# Side-chain replacements in a nanobody designed against a TrkA family protein

The target is a TrkA family protein from Eubacteriales, or possibly one domain of it.

Target sequence: MKIGIAGGREEADYLIGLLMKDKHRLIVINDDRTYCEHLAAEYDKISVVYGNPGSEEVLSDAGIRGADVMIALSGKDADNLEICQMAKQMFSVRKTVCMVKNPGNVEIFKELGIDQVISPVHILAQYLTQSS

Starting nanobody, numbered sequentially rather than by an antibody scheme: QVQLVESGGGLAKPGGSLRLSCVATGTVDSISIGGWYRQAPGKDRELVAEISSDGSTNYADSVKGRFTISRDDAKNAVYLQMSDLKSEDTAVYYCNILLAEERPLYSRLYGYWGQGTRVTVSS

The two are predicted to dock like this:
């Protein structure tokens, strides 16, 4: 698959490591220059773009057009929403995945067109209430 | 496609000197960071020295004052001048070059590793 990964650090690093075990074309867009340099040094077969993933120009030039998945992992829910909306609406990305810090944003972001919205706190709460 | 050609390794006596060279060939835009790493038998690969596009350098504590990293952007080359060699410097040395394609709002970064060149310092 062609997969865009926007933002994140520890969660992005773990996810990239797992995805590199398969035949995926990864495009990583991150606004931390040092982290981008680390990724480019560690992985010789991923596309690493240092830039603002919330910028239309950066997304266009990163080559995410027509990607199978865009995954937004920044620490700001609003930025992740914007990234996913641009990816789907402007660049014809087939599936958008958004991580959110505020579990109250899960249903709202789905209503705004995000294909999959993930709240770690919401998932933990569901697990605890189901196990009782 | 970019390829790295490493040279300058070999056998040295304690206190001696060697100069490692790493030349990037193929479609090369610009070197963002050039560096040398080493791996001794049974140990993990470790950073030895790196040099940024602005000339800033970073050295491992074990080589400060003895090794000097430099770059020649006209030749797309990175060099490691090793002086006052010690038996602890025995390792395979790997060139690492990070290329940058710079644009006004973003940069694409590409990392490349050399095949390794052996340095042996015999007591």
């Amino acid at each position: 698959m062609k997969i865009g990964i926007a933002g994140g650090r520890e969660e992005a690093d773990y996810l990239i490591g797992l995805l590199m075990k398969d035949k995926h074309r990864l495009i990583v867009i991150n606004d931390d220059r040092t982290y981008c340099e680390h990724l480019a040094a560690e992985y010789d077969k991923i596309s690493v773009v240092y830039g603002n993933p919330g910028s239309e120009e950066v997304l266009s030039d990163a080559g995410i057009r027509g990607a199978d998945v865009m995954i937004a992992l920044s620490g700001k829910d609003a930025d992740n929403l914007e990234i996913c909306q641009m990816a789907k609406q402007m660049f014809s990305v087939r599936k958008t995945v958004c991580m959110v810090k505020n579990p109250g944003n899960v249903e709202i972001f789905k209503e705004l067109g995000i294909d999959q919205v993930i709240s770690p706190v919401h998932i933990l709460a569901q697990y605890l209430t189901q196990s009782s | 496609q970019v390829q790295l050609v490493e040279s300058g390794g070999g056998l040295a006596k304690p206190g001696g000197s060697l100069r490692l060279s790493c030349v990037a060939t193929g479609t090369v835009d610009s070197i963002s960071i050039g560096g040398w790493y080493r791996q001794a038998p049974g140990k993990d690969r470790e950073l030895v020295a790196e040099i940024s596009s602005d000339g800033s350098t970073n050295y491992a504590d074990s080589v400060k004052g003895r090794f000097t990293i430099s770059r020649d952007d006209a030749k797309n080359a990175v060099y490691l001048q090793m002086s006052d060699l010690k038996s602890e410097d025995t390792a395979v040395y790997y060139c690492n070059i990070l290329l940058a394609e710079e644009r006004p709002l973003y940069s694409r970064l590409y990392g490349y590793w050399g095949q390794g060149t052996r340095v042996t310092v015999s007591s």

All structures and effects described here are computational predictions, and none has been confirmed by experiment.

## Y106F/G111R

For Y106F/G111R, predicted binding is lower than for the starting design, which remains the template. In the binder's CDR3, Y106 rests against target V49, V58 and D61, while G111 only grazes target A40 and D44. The variant cannot be placed reliably, so either the missing hydroxyl or the bulky arginine could be responsible.

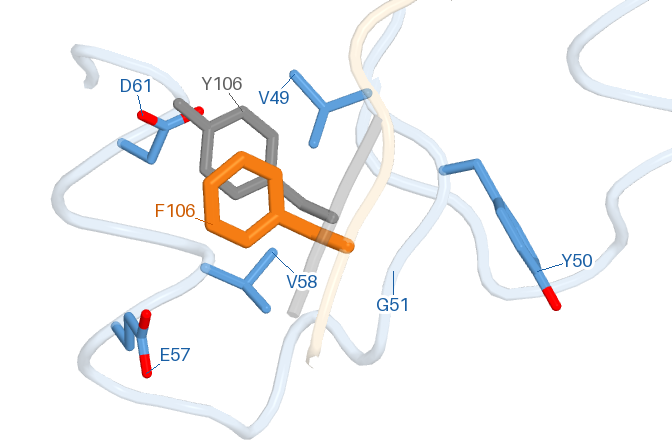
Y106F beside target V49, V58 and D61, with the old side chain gray, the new one orange and target residues blue. The close-ups each come from a single predicted structure, whose polar contacts are dashed; the text goes by what most predictions agree on, which may be fewer bonds.

## L98K/R108I

For L98K/R108I, the model expects binding to fall sharply. In the template's CDR3, L98 lies against target E37, and R108 hydrogen-bonds to target S47 and the backbone of D61 and A62. Isoleucine cannot make these side-chain bonds, a plausible cost, but no dependable pose emerges to separate this from the effect of the lysine.

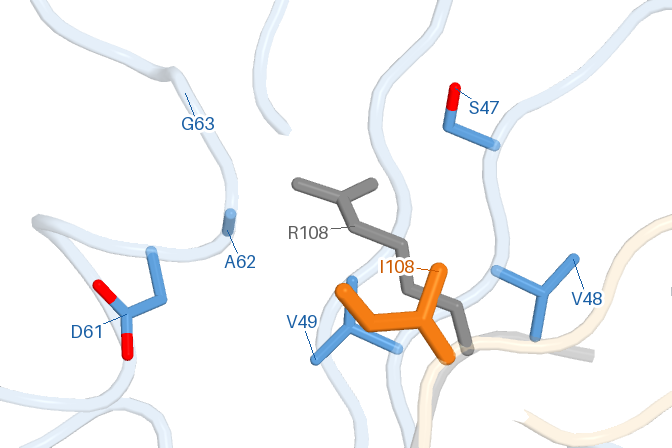
R108I with target S47, V49, D61 and A62.

## A100E/Y110R

The A100E/Y110R change is about neutral for predicted binding and is not retained. Both CDR3 positions initially make only glancing contact. Binder E100 forms a salt bridge with target R33, but binder E102 loses its own, suggesting an exchange of partners without net gain. Binder R110 merely brushes target A40 and S47, and binder R108 slips off target V49.

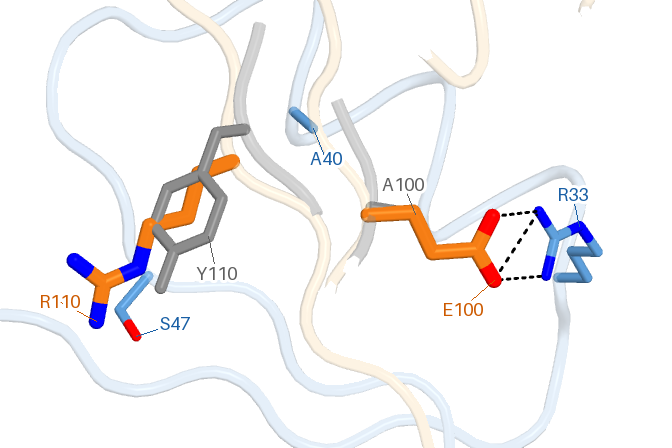
A100E/Y110R with target R33, A40 and S47.

## Y106F/L109V

As for Y106F/L109V, the binder is predicted to bind far worse, and its position becomes uncertain. In the template, CDR3 residue L109 covers target C36 and E37 and forms a backbone hydrogen bond with target V48. The shorter valine may underfill this site, although Y106F, now present in two weaker variants, is also suspect.

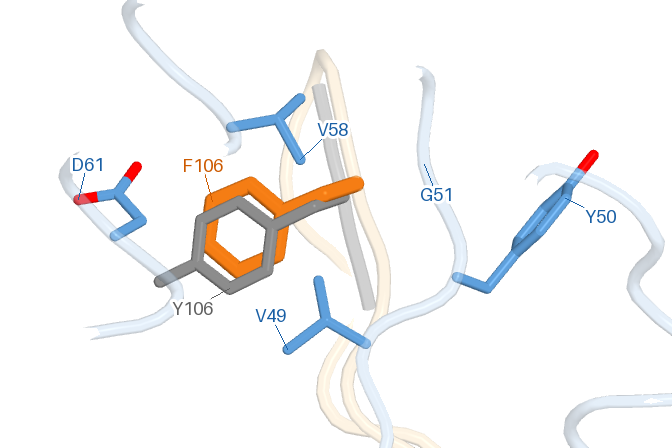
Y106F with target V49, Y50, V58 and D61.

## L109F/G111N

Introducing L109F/G111N raises the binder's predicted affinity, and this variant becomes the template. Binder F109 keeps the leucine's contacts with target C36 and E37 and extends to R33, A40 and Y50. Binder N111 hydrogen-bonds to target D44 and the backbone of A41, where glycine has no side chain to offer.

Fuller packing and the new polar bonds appear to outweigh the loss of two backbone interactions, those of binder residue 109 with target V48 and of framework W113 with target A41. Neither replacement can be credited alone.

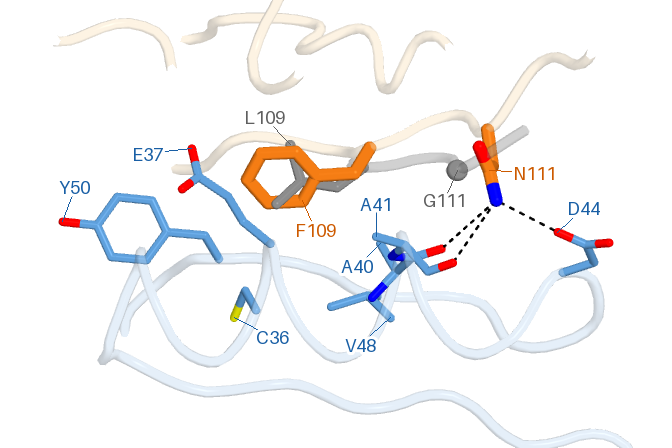
L109F/G111N with target C36, E37, A40, A41, D44 and Y50.

## S32Y/S107T

For S32Y/S107T, computed binding is lower, and the template stands. In CDR1, Y32 preserves the serine's hydrogen bond to target E37 and adds packing. In CDR3, T107 reproduces the serine's contacts with target R33 and Y50.

The cost seems to lie elsewhere: binder L98, F109 and N111 lose contact with target E37, Y50 and D44, respectively, although F109 regains the backbone bond to target V48. The large tyrosine may displace the neighboring loop.

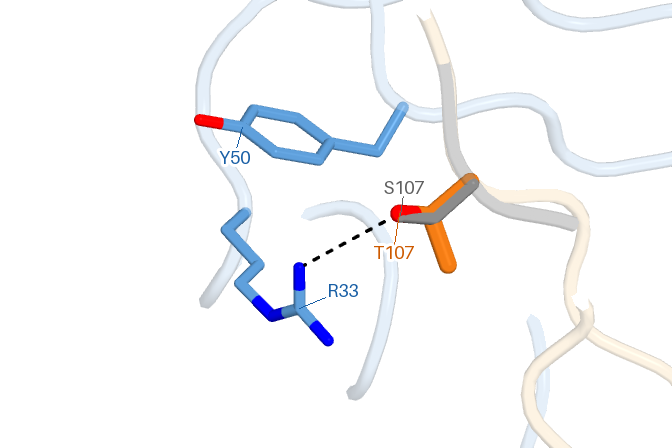
S107T with target R33 and Y50.

## L98D/A100L

For L98D/A100L, the model expects a steep fall in binding and finds no convincing arrangement. Binder L98 in the template sits against target E37 and A40, while binder A100 scarcely reaches target R33. Aspartate would remove hydrophobic surface and bring negative charge near E37, a likely penalty, though the added leucine may contribute.

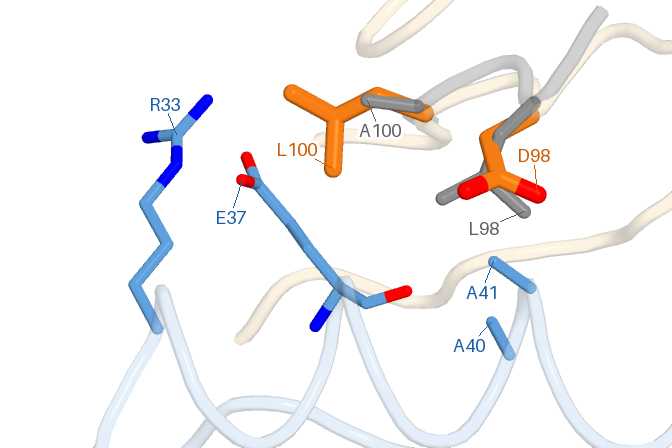
L98D/A100L with target R33, E37, A40 and A41.

## S32T/I33V

The S32T/I33V change in CDR1 hurts predicted binding. Binder T32 leans on target E37 but lacks the serine's hydrogen bond, and V33 gives up the isoleucine's light touch on the same residue. Recovery of the backbone bond between binder F109 and target V48 apparently does not compensate.

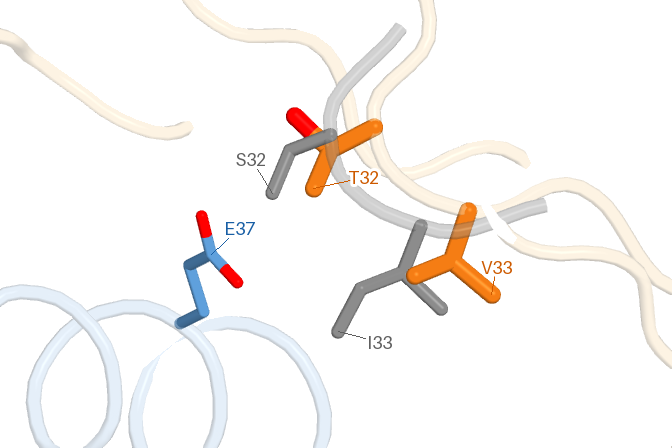
S32T/I33V with target E37.

## Y106T/S107T

As for Y106T/S107T, the binder ends up binding better in the model, and both replacements pass into the template. Though smaller than tyrosine, binder T106 still meets target V49, V58 and D61, and adds a hydrogen bond to D61. Binder R103 also gains a salt bridge to D61, while F109 releases target R33.

Binder T107 retains the serine's contacts, including the backbone pairing with the target strand at Y50. Since S107T also appears in a weaker variant, Y106T is the likelier source of the gain.

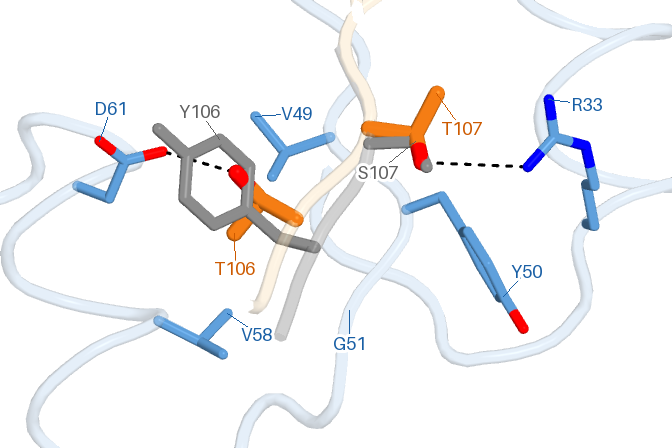
Y106T/S107T with target R33, V49, Y50, V58 and D61.

## T106I/F109N

Introducing T106I/F109N greatly lowers predicted affinity and leaves no trustworthy pose. Isoleucine lacks the hydroxyl through which binder T106 bonds to target D61, and asparagine cannot match the coverage of target C36, E37, A40 and Y50 by binder F109. Either loss could explain the result.

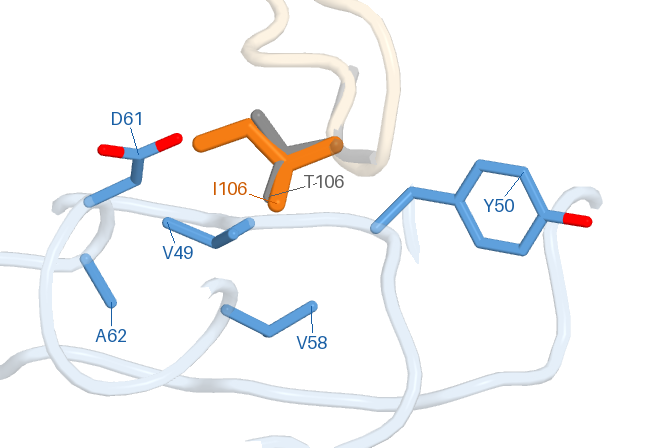
T106I with target V49, Y50, V58 and D61.

## I31M/L105Y

For I31M/L105Y, modelled binding is higher, and the variant is adopted as the template. In CDR3, Y105 lies against target E57 as the leucine does, perhaps offering a broader surface. CDR1 position 31 makes no consistent contact with either side chain. Binder I33 settles against target E37, while T107 loses its hydrogen bond to target R33. These small shifts do not clearly explain the improvement.

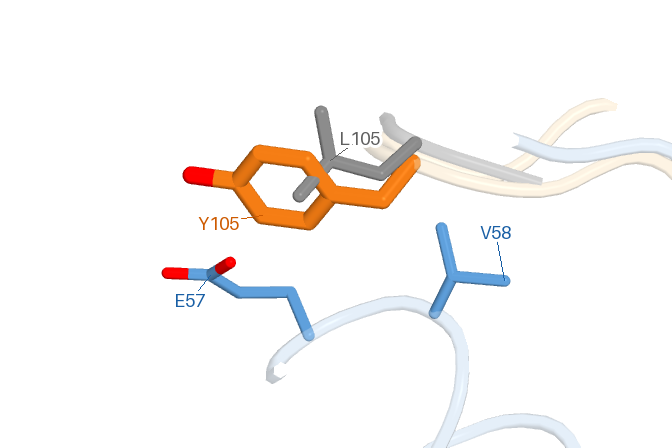
L105Y with target E57 and V58.

## I33F/R103K

For I33F/R103K, the model expects binding to fall. Binder F33 only skims target E37, where isoleucine packs. Binder K103 keeps the positive charge but loses the salt bridge to target D61, suggesting that the reach or shape of arginine matters. A hydrogen bond from binder R108 to the backbone of target A62 returns, but the template is kept.

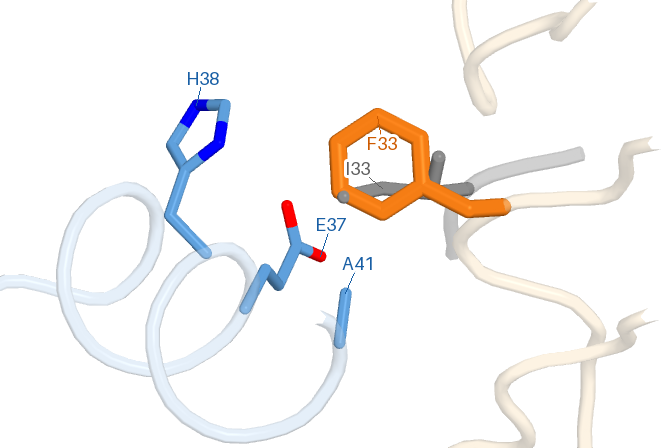
I33F with target E37, H38 and A41.

## E102L/R108N

The E102L/R108N change severely hurts predicted binding. Binder L102 cannot sustain the salt bridge to target R33. Binder N108 hardly reaches target V48 and V49, whereas the arginine lies along V49 and holds D61 through both a salt bridge and a bond to its backbone. Binder Y105 gains contact with D61, but this seems a poor substitute for the lost charge pairs.

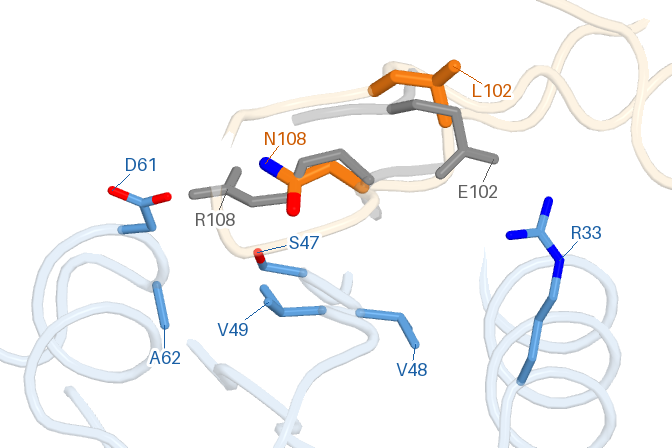
E102L/R108N with target R33, V48, V49 and D61.

## L98Y/Y105W

As for L98Y/Y105W, the binder is expected to bind much worse. Binder Y98 leaves target E37 for A40 and A41, bonding to the backbone of A41, while W105 stays on target E57. Binder I33 and S53 gain contacts with target H38 and E37, respectively, but N111 loses its bond to target D44. The larger rings may shift the fit, although the contacts do not account for so large a decline.

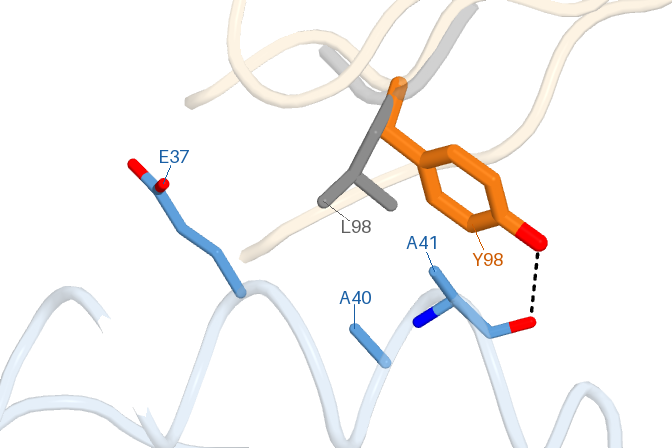
L98Y with target E37, A40 and A41.

## E50S/T107I

Introducing E50S/T107I leaves predicted affinity about the same, and the template is unchanged. In CDR2, serine gives up a marginal contact with target H38. Binder I107 preserves the packing and backbone bond with target Y50, so a hydroxyl appears dispensable here. Its new contact with target R33 may be offset by the loss of the salt bridge from binder E102.

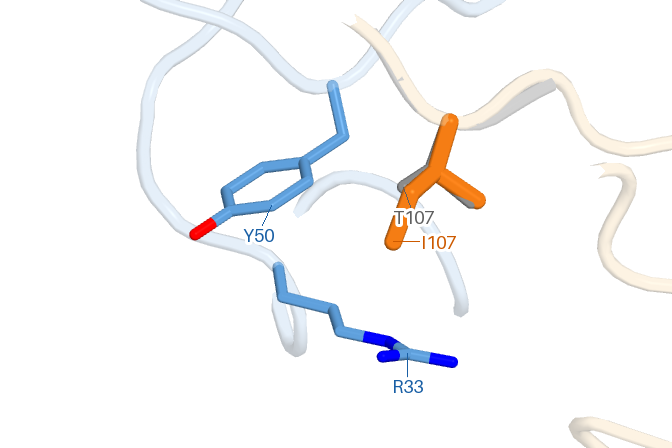
T107I with target R33 and Y50.

## Y105R/T107E

For Y105R/T107E, predicted binding is lower, so neither replacement is kept. Binder R105 contacts target E57 without forming a salt bridge, despite their opposite charges. Binder E107 stays on target Y50 and pairs with R33, which binder F109 also touches again, but E102 loses its bridge to R33. With one ion pair exchanged for another, removal of the tyrosine ring may be the net cost.

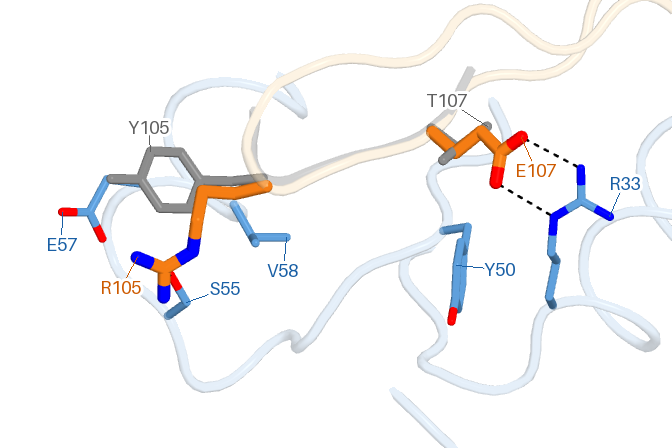
Y105R/T107E with target R33, Y50 and E57.

## The resulting design and the target's preferences

The best design carries I31M/L105Y/Y106T/S107T/L109F/G111N. It is predicted to bind far better than the starting nanobody, with moderate confidence in the modelled interface.

Final sequence: QVQLVESGGGLAKPGGSLRLSCVATGTVDSMSIGGWYRQAPGKDRELVAEISSDGSTNYADSVKGRFTISRDDAKNAVYLQMSDLKSEDTAVYYCNILLAEERPYTTRFYNYWGQGTRVTVSS

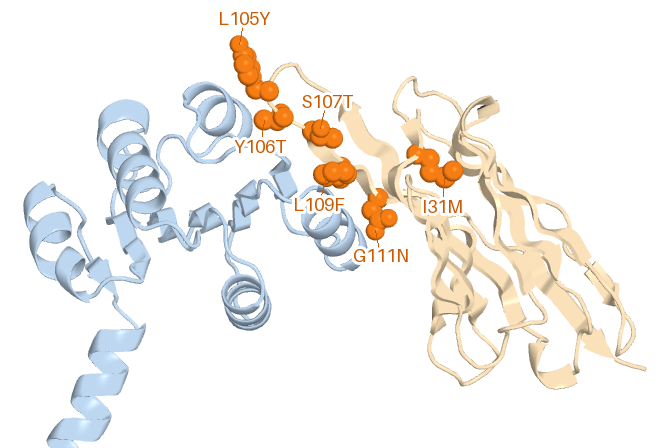
The final complex, with the target pale blue, the binder pale orange and side chains that differ from the start as orange spheres.

Because replacements are made in pairs, preferences at single positions remain inferences. The predictions favor an interface carried by CDR3, whose backbone pairs with target Y50 at binder position 107, where serine, threonine and isoleucine all appear tolerated. Around this anchor, they favor phenylalanine at 109 over target C36, E37, A40 and Y50, asparagine at 111 for target D44, and leucine at 98 against target E37 and A40.

Near target D61, the favored binder residues are threonine at 106, which combines packing with a hydrogen bond, and arginines at 103 and 108. Tyrosine at 105 suits target E57, glutamate at 102 pairs with target R33, and CDR1 residues S32 and I33 support the contact with target E37.

The predictions argue against charged or aromatic side chains at binder position 98, smaller ones at 108 or 109, loss of the hydroxyl at 106, and enlargement of S32. They also give no reason to add further acidic residues near target R33, since these take over the existing salt bridge without improving predicted binding.